Target, a RelE-family toxin from Nocardioidaceae (the toxin half of a toxin-antitoxin system): MKTEPHISGSAQNDIAHALEWSFETFGAAAEARYAALVAAAIAHAAQGPDGLGFKKRAELPGDVLSWHLSQSIMHSAGGRVRKPRHVLICRWVGDQLQVARLLHEVQDPALNFDPTTDWA

Starting binder, a 121-residue nanobody: QVQLVESGGGSVQAGGSLRLSCAASGVIDGILRMGWFRQAPGKQREFVAAIHVLIDISYYADSVKGRFTITRDNAKNTMYLQMDSLKPEDTAVYYCNAVGVDEGNTLYEYWGQGTQVTVSS

Structure prediction before any mutation:
């Protein structure tokens, strides 16, 4: 049994901002679907470090991976989110998945990720 | 199929604290997310805080971040909102909300009746 994923304070803030925006723009049902997708994506990615949705981020310091939420749209409860636009910024420390950020796909992680603070 | 009952509202001076409770009963196995919303007179209902059932993620509106804390007691099927450093702007009816799925994977929303919070200067 793998160790429960770690979701950093920065990642929690990112998730909160995305969900608040979704609620304000599209209403409560859309917010709930997106939250369910985020939860499903973290659980899907946490199944193992060889998951097919991981992309190596060699331009970032450390063994950083990304996981686009679109990789998990068939895993979320409450119906499918259309065209999700966010990417988890992750790493494995032993058997624990750690999530540092949830970034919009157009954001450059090299400019929007701080490896000294975002893992906490 | 799910009933939500809020409690813990009341009146408090600015800077004070209140703790709201939301007890869930009925067919609760399908609940995915629980949360708090609030509505001040003449304003639209706004998001306050939520907690995910499947993973331990809590998130908050910017206006309450650092002051409010949402928690869940799985054994009692009860969600709590600890409200500290209260301001007059926090005056509203607070509603418990839950989102769940049925056997057919259809989303349903459930709402409590609301509890009044009044913060005086």
């Amino acid at each position: 049994m793998k160790t429960e994923p770690h979701i950093s304070g920065s990642a929690q803030n990112d998730i909160a901002h995305a969900l608040e925006w979704s609620f304000e723009t599209f209403g409560a049902a859309a917010e709930a679907r997106y939250a369910a997708l985020v939860a499903a994506a973290i659980a899907h990615a946490a199944q193992g470090p060889d998951g097919l949705g991981f992309k190596k981020r060699a331009e970032l310091p450390g063994d950083v991976l990304s996981w686009h939420l679109s990789q998990s749209i068939m895993h979320s409860a409450g119906g499918r989110v259309r065209k999700p636009r966010h990417v988890l910024i992750c790493r494995w420390v032993g058997d624990q998945l750690q999530v540092a950020r949830l970034l919009h796909e157009v954001q450059d992680p090299a400019l929007n990720f701080d490896p000294t603070t975002d893992w906490a | 199929q799910v009933q939500l009952v809020e409690s813990g509202g009341g009146s408090v001076q600015a800077g004070g604290s209140l703790r709201l409770s939301c007890a869930a009963s009925g067919v609760i196995d399908g609940i995915l997310r629980m949360g708090w919303f609030r509505q001040a007179p003449g304003k639209q209902r706004e998001f306050v805080a939520a907690i995910h059932v499947l993973i331990d993620i809590s998130y908050y509106a910017d206006s309450v971040k650092g002051r409010f804390t949402i928690t869940r007691d799985n054994a009692k099927n009860t969600m709590y909102l600890q409200m500290d450093s209260l301001k007059p702007e926090d005056t509203a009816v607070y509603y418990c909300n839950a989102v769940g799925v049925d056997e057919g994977n259809t989303l349903y929303e459930y709402w409590g009746q609301g509890t009044q919070v009044t913060v005086s200067s």

Residues are numbered sequentially along each chain as shown, not by an antibody scheme. Every effect on binding reported here comes from a computed interface score, and every structure is a model; nothing is measured.

The modelled site on the target is mostly helical. Its helices offer a run of small alanines (A28, A32, A35, A36, A39) beside larger greasy residues (I15, L19, F23), with two acidic residues, E20 and E31, among them. A loop, S76 to G79, forms one edge. In the starting binder, CDR1 places L32 against target A77 and pairs R33 with target E31 in a salt bridge. In CDR2, H52 lies on A35, I55 on A39, and Y59 on A16 and L19 with a hydrogen bond to E31. In CDR3, V99 meets A32, N105 bonds to the backbone of G78, and L107 rests on target R33 and G78. Framework residues F37 and F47 both cover F23, while D62 bonds to H17 but sits near the like-charged E20.

## Candidate 1: L32I, L54E, I57V, V101A

This candidate combines four mutations: L32I in CDR1, L54E and I57V in CDR2, and V101A in CDR3. The modelled interface improves, and all four pass into the new baseline. I32 now sits against target A32 rather than A77. L54 has no steady partner, and E54 only grazes A39. The clearest change is at 57, where isoleucine has slight contacts with I7, I15 and I42 but valine settles against Q12, I15 and A16. A101 lies against A77, which V101 scarcely reaches. Better-seated small and greasy side chains may account for the gain, but the mutations arrive together and their shares cannot be separated.

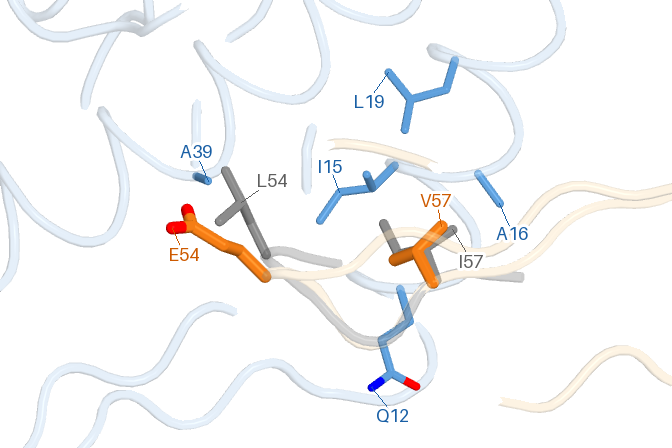
Close-up of I57V and L54E, with the old side chains in gray, the new ones in orange and target residues Q12, I15, A16, L19 and A39 in blue. In every panel, a dashed line is a polar contact in that particular model; only those that persist from model to model count as bonds in the text.

## Candidate 2: I55W

The single mutation I55W replaces a CDR2 isoleucine with tryptophan. The modelled interface deteriorates greatly, and the baseline stands. In that baseline, I55 lies against V38 and A39 on the target helix. With W55 the model gives no placement reliable enough to read contacts from. Tryptophan is much larger than isoleucine, so a plausible inference is that this spot lacks room for it.

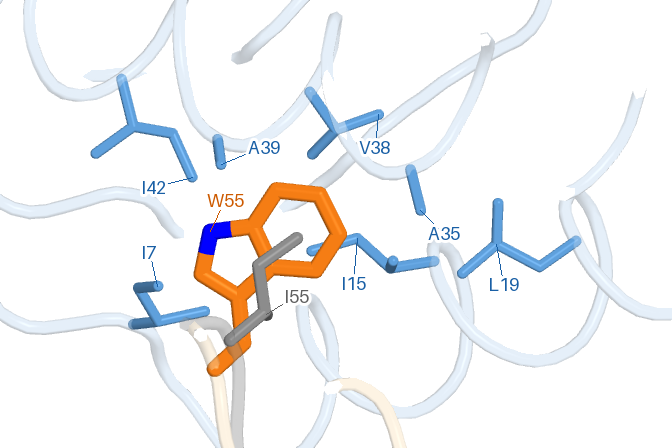
Close-up of I55W, with the variant laid onto the earlier pose, near target residues I7, I15, L19, A35, V38, A39 and I42.

## Candidate 3: V99I

V99I lengthens a CDR3 side chain by one carbon. The modelled interface improves, and I99 joins the baseline. V99 touches only target A32, whereas I99 covers both A28 and A32. N105 also picks up a contact with G79. Since this mutation stands alone, the gain belongs to it. The likely reason is that the slightly larger greasy side chain covers more of the alanine surface.

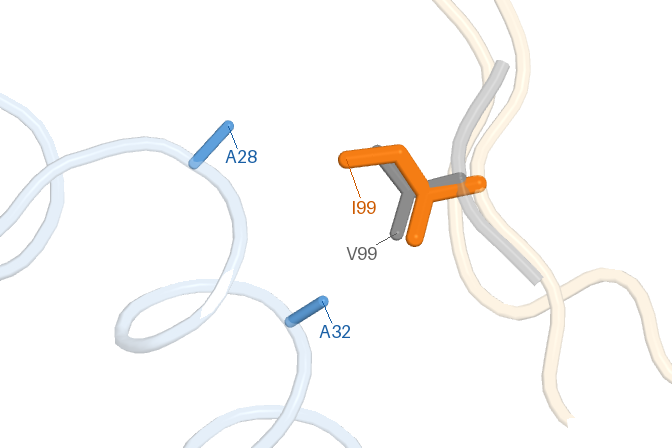
Close-up of V99I beside target residues A28 and A32.

## Candidate 4: N105D

N105D exchanges a neutral CDR3 side chain for an acidic one of similar size. The modelled interface holds about level, so the baseline is kept. The side chain of N105 bonds to the backbone of target G78, and the residue also touches G78 and G79. D105 loses that side-chain bond and its contact with G78 but stays against G79, where a hydrogen bond forms between the two backbones. One polar link may simply stand in for another.

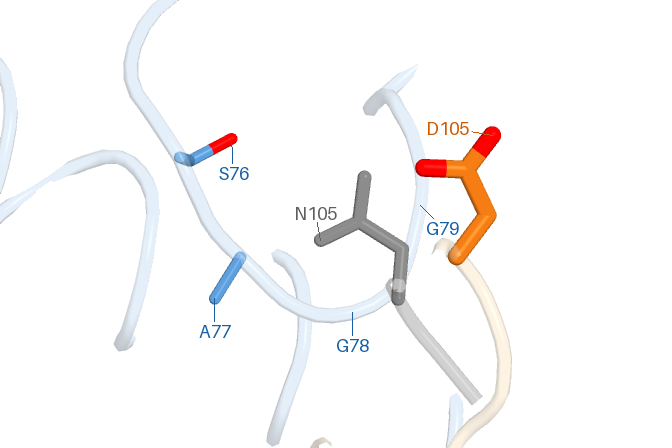
Close-up of N105D at the target loop residues S76, A77, G78 and G79.

## Candidate 5: I32L, R33H, I55R, I99V

Four mutations come together here: I32L and R33H in CDR1, I55R in CDR2 and I99V in CDR3. The modelled interface deteriorates greatly, and none of them is carried forward. In the baseline, I32 touches target A32, R33 holds its salt bridge to E31, I55 covers V38 and A39, and I99 covers A28 and A32. The model offers no trustworthy placement for the variant, so the new contacts are unknown. I55R puts a charge where a greasy side chain meets greasy residues, a probable liability, though the result cannot be assigned to any one mutation.

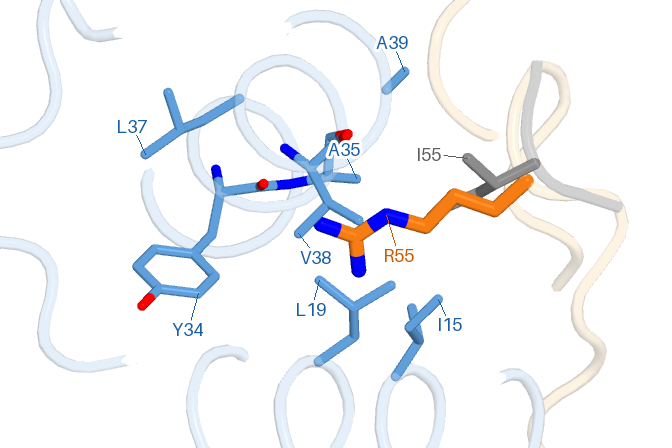
Close-up of I55R, with the variant laid onto the earlier pose, near target residues I15, L19, Y34, A35, L37, V38 and A39.

## Candidate 6: E54F, V57L, N105S, L107Y

The mutations are E54F and V57L in CDR2, with N105S and L107Y in CDR3. The modelled interface deteriorates greatly, leaving the baseline in place. The binder shifts on the target. F54 loses the contact E54 has with A39, L57 keeps Q12 and I15 but gives up A16, and S105 retains only a slight touch on G78, without the side-chain bond of N105. Y107, by contrast, gains neighbors: it meets A32, R33, A36, G78 and G79 on the target and bonds to the backbone of A77, though it leaves A29. More contacts at one position evidently do not rescue the whole, and the blame cannot be divided among the four.

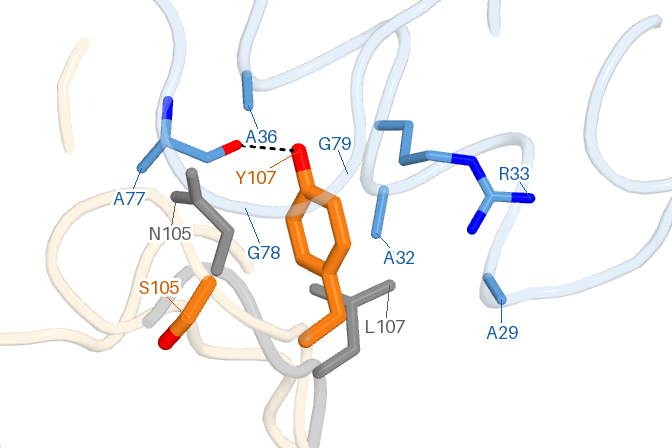
Close-up of L107Y and N105S near target residues A29, A32, R33, A36, A77, G78 and G79.

## Candidate 7: L107H

L107H places a polar, ring-bearing side chain at a CDR3 position held by leucine. Alone, it makes the modelled interface deteriorate greatly, and L107 stays in the baseline. L107 spans target A29, R33 and G78. H107 keeps the last two and adds a side-chain bond to the backbone of G78, but A29 is lost. Elsewhere, I99 lets go of A32 and A101 of A77, while D102 gains a backbone-to-backbone bond with G78. The extra hydrogen bonds seem not to repay the lost greasy contact.

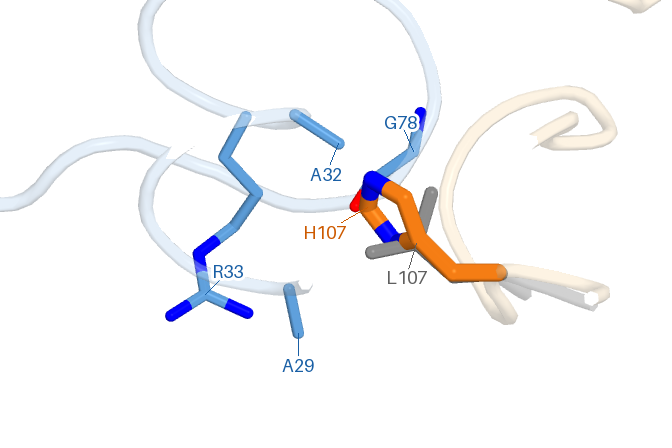
Close-up of L107H near target residues A29, A32, R33 and G78.

## Candidate 8: I32L, E54L, V57I, I99V

I32L, E54L, V57I and I99V swap side chains across all three CDRs. The modelled interface deteriorates greatly, so the baseline is unchanged. L32 leaves target A32 for a slight touch on A77, and V99 gives up A28. A101 also loses A77. Positions 54 and 57 look the same as before: L54 still meets A39, and I57 still meets Q12, I15 and A16. The narrower reach of valine at 99 probably contributes, given the separate effect of V99I, but these modest contact changes do not fully explain so large a drop.

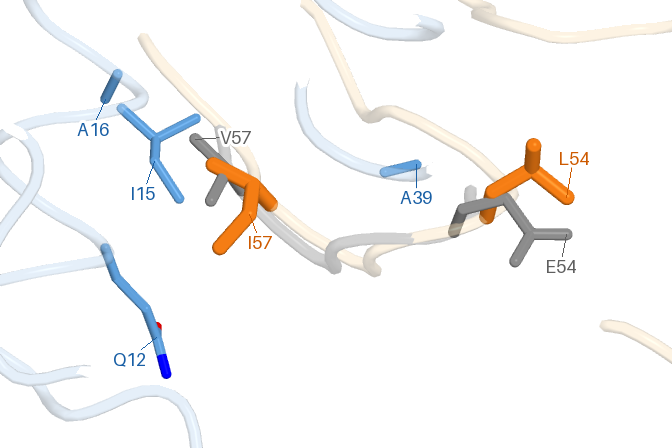
Close-up of V57I and E54L near target residues Q12, I15, A16 and A39.

## Candidate 9: I55Y

I55Y puts a tyrosine in CDR2 in place of isoleucine. The modelled interface deteriorates greatly, and I55 remains in the baseline. Y55 still reaches target A39 and adds I7 and I42, but it leaves V38. The contact list alone does not explain the size of the loss. As with tryptophan at this position, the bulk of an aromatic ring may be hard to accommodate.

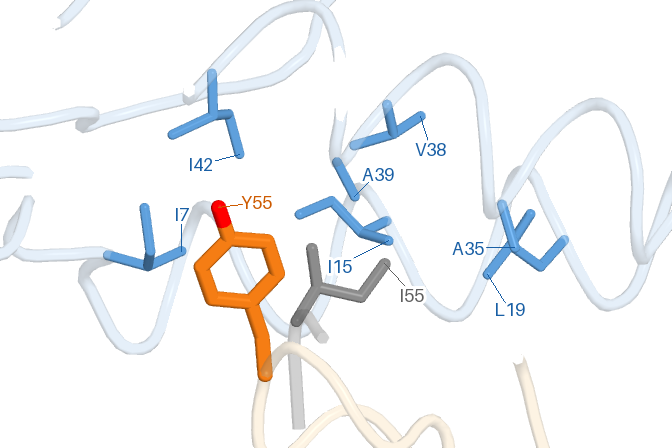
Close-up of I55Y near target residues I7, I15, L19, A35, V38, A39 and I42.

## Candidate 10: R33K, S58G, Y59T, L107Y

This candidate carries R33K in CDR1, S58G and Y59T in CDR2, and L107Y in CDR3. The modelled interface deteriorates greatly, and all four mutations are dropped. The baseline has the R33 salt bridge to target E31, a slight touch of S58 on A16, and Y59 covering L19, E20 and E31 with a hydrogen bond to E31. L107 spans A29, R33 and G78. No dependable placement emerges for the variant, so its contacts cannot be compared. Threonine is far smaller than tyrosine and probably cannot cover the same surface, but that remains one suspect among four.

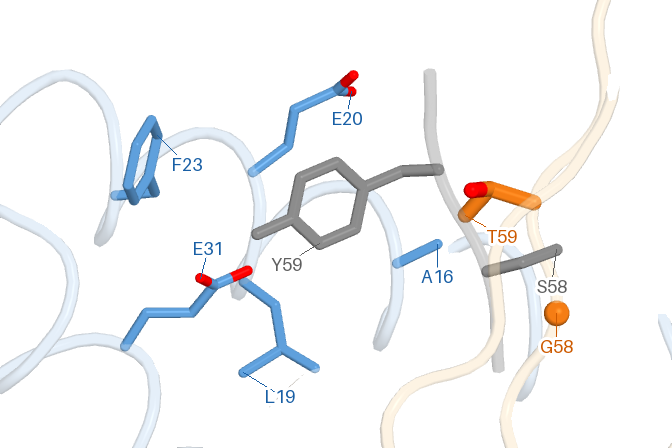
Close-up of Y59T and S58G near target residues A16, L19, E20, F23 and E31.

## Candidate 11: H52L

H52L turns a polar CDR2 side chain into a greasy one. The modelled interface deteriorates greatly, and H52 is retained. H52 touches target L19 and A35 and bonds to E31; L52 keeps only A35. The disturbance spreads, as I32 loses A32 while E54 and I55 both lose A39. Y59 gains A16, and N105 gains A77 and a backbone-to-backbone bond with G78. Leucine may fit poorly enough here to unsettle its neighbors.

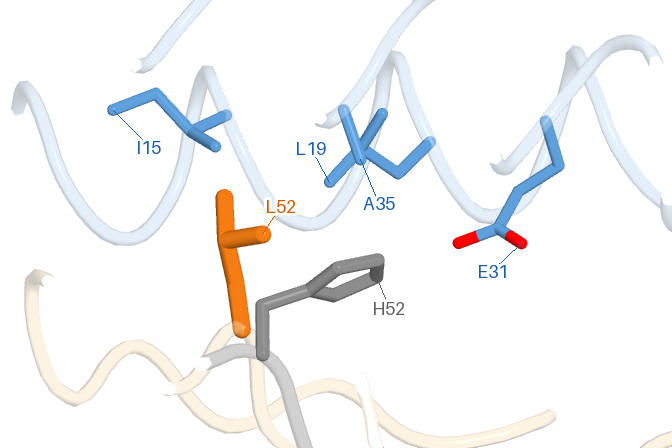
Close-up of H52L near target residues I15, L19, E31 and A35.

## Candidate 12: I32M

I32M exchanges one greasy CDR1 side chain for another, longer one. The modelled interface is essentially unchanged, and the baseline keeps I32. Both residues rest against target A32, although A101 loses its contact with A77 in the variant. Similar greasy character probably explains why the exchange matters so little.

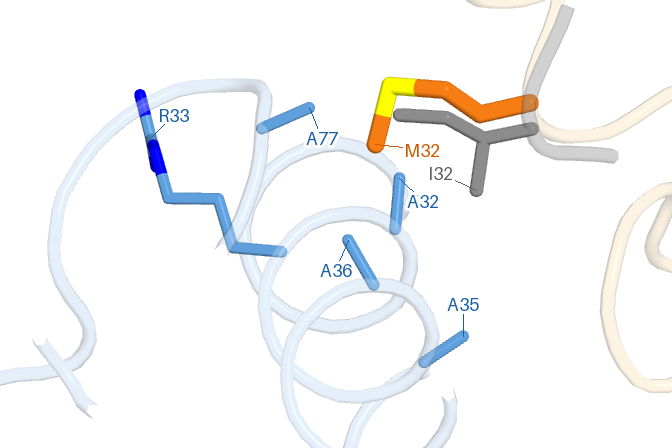
Close-up of I32M near target residues A32, R33, A35, A36 and A77.

## Candidate 13: L107F

L107F replaces the CDR3 leucine with phenylalanine. The modelled interface deteriorates greatly, so L107 stays. F107 holds on to target R33 and G78 but not A29, and I32 and A101 lose A32 and A77 respectively. Phenylalanine is greasy too, so polarity cannot be the problem here; the size and shape of the ring are likelier causes.

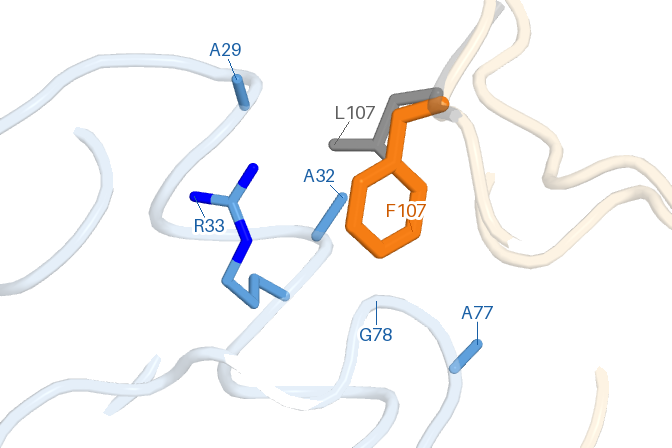
Close-up of L107F near target residues A29, A32, R33, A77 and G78.

## Candidate 14: I55N, D56T, V57I, L107T

I55N, D56T and V57I alter neighboring CDR2 positions, and L107T alters CDR3. The modelled interface deteriorates greatly, and the baseline carries on without them. N55 keeps target A39 but loses V38, T56 gives up the slight touch D56 has on Q12, and I57 trades Q12 and A16 for I7. T107 retains only G78, without A29 or R33, and E54 loses A39. Smaller, more polar side chains at 55 and 107 probably cover the greasy surface less well, though the separate effects are unresolved.

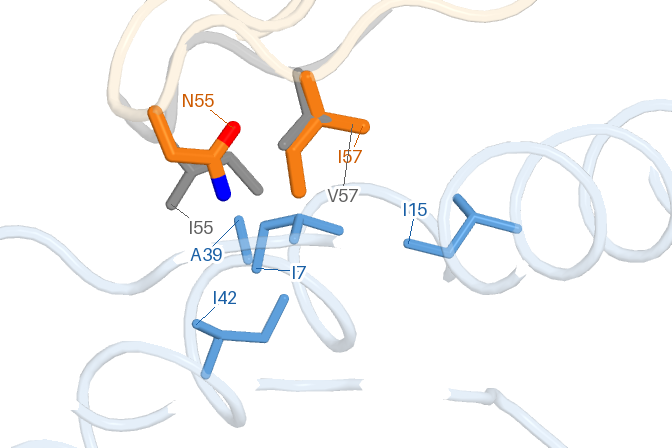
Close-up of V57I and I55N, with the old binder laid onto the new pose, near target residues I7, I15, A39 and I42.

## Candidate 15: H52V

H52V places a compact, greasy valine in CDR2. The modelled interface improves, and V52 enters the baseline. Like L52, V52 keeps target A35 while giving up L19 and the bond to E31. Y59 gains A16, but I32 loses A32, V57 loses A16 and N105 loses G79. On contacts alone this looks like a net loss, so they do not explain the gain. Valine's smaller size may suit the alanine surface better than leucine's.

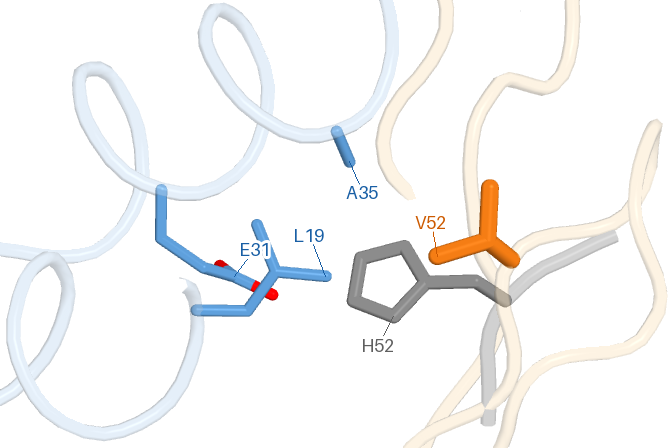
Close-up of H52V near target residues L19, E31 and A35.

## Candidate 16: A101F

A101F puts a large aromatic ring on a small CDR3 position. The modelled interface deteriorates, plainly though not drastically, and A101 is kept. F101 reaches target A32, R33, A77 and G78, where A101 meets only A77, and N105 gains G79. In exchange, L107 loses both R33 and G78. The new ring probably crowds out leucine's contacts.

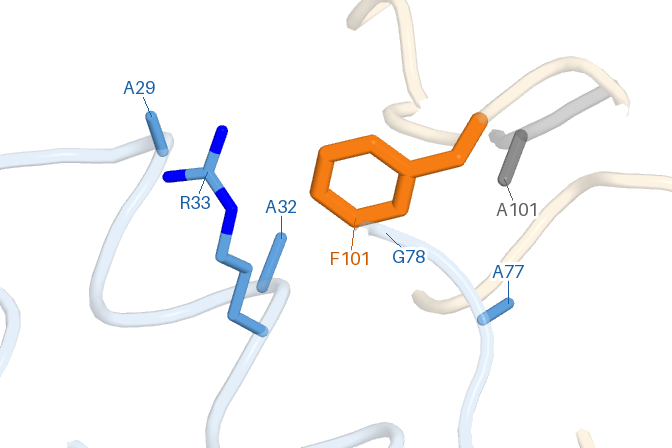
Close-up of A101F near target residues A29, A32, R33, A77 and G78.

## The resulting design

The overall best is the baseline after H52V. It carries L32I, H52V, L54E, I57V, V99I and V101A, and its modelled interface is far better than that of the starting binder.

Final binder: QVQLVESGGGSVQAGGSLRLSCAASGVIDGIIRMGWFRQAPGKQREFVAAIVVEIDVSYYADSVKGRFTITRDNAKNTMYLQMDSLKPEDTAVYYCNAIGADEGNTLYEYWGQGTQVTVSS

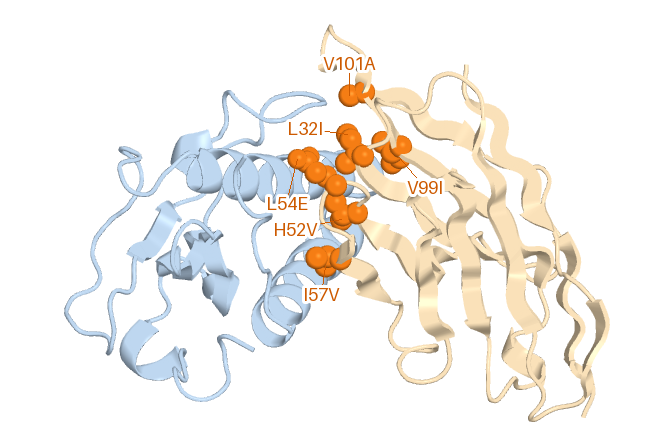
The whole final complex, with the target in pale blue, the binder in pale orange and the side chains that differ from the start shown as orange spheres.

## What this target wants from a binder

The predictions favor compact, greasy side chains over the alanine-rich helices. Position 99 favors isoleucine over valine, the clearest single lesson, since it covers both A28 and A32. Position 52 favors valine over histidine or leucine, for reasons the contacts leave open. Position 55 favors isoleucine: tryptophan and tyrosine each fare far worse alone, and arginine and asparagine appear only in failing combinations.

Position 107 favors leucine, which reaches A29, R33 and G78 on the target. Histidine and phenylalanine are much worse alone, and tyrosine and threonine occur only in combinations that score badly. Every replacement whose contacts can be read loses A29. Nearby, position 101 favors alanine over phenylalanine, which costs L107 some of its grip.

Polar anchors frame this greasy center. R33 pairs with target E31, and Y59 bonds to the same residue while covering A16, L19 and E20. Both are worth keeping, though their replacements are tested only alongside other mutations. In the final model, K65 also forms a salt bridge with E20. At 105, asparagine and aspartate are predicted to serve about equally well at the glycine loop, while serine is unresolved. Framework residues F37 and F47 cover F23 and are never varied.

Isoleucine and methionine are nearly interchangeable at 32. E54 and V57 belong to the favored design, but their individual worth is not isolated. Above all, the predictions advise against bulky rings at 55, 101 and 107, and against judging a mutation by its number of contacts: several candidates gain contacts at the mutated position and still lose ground.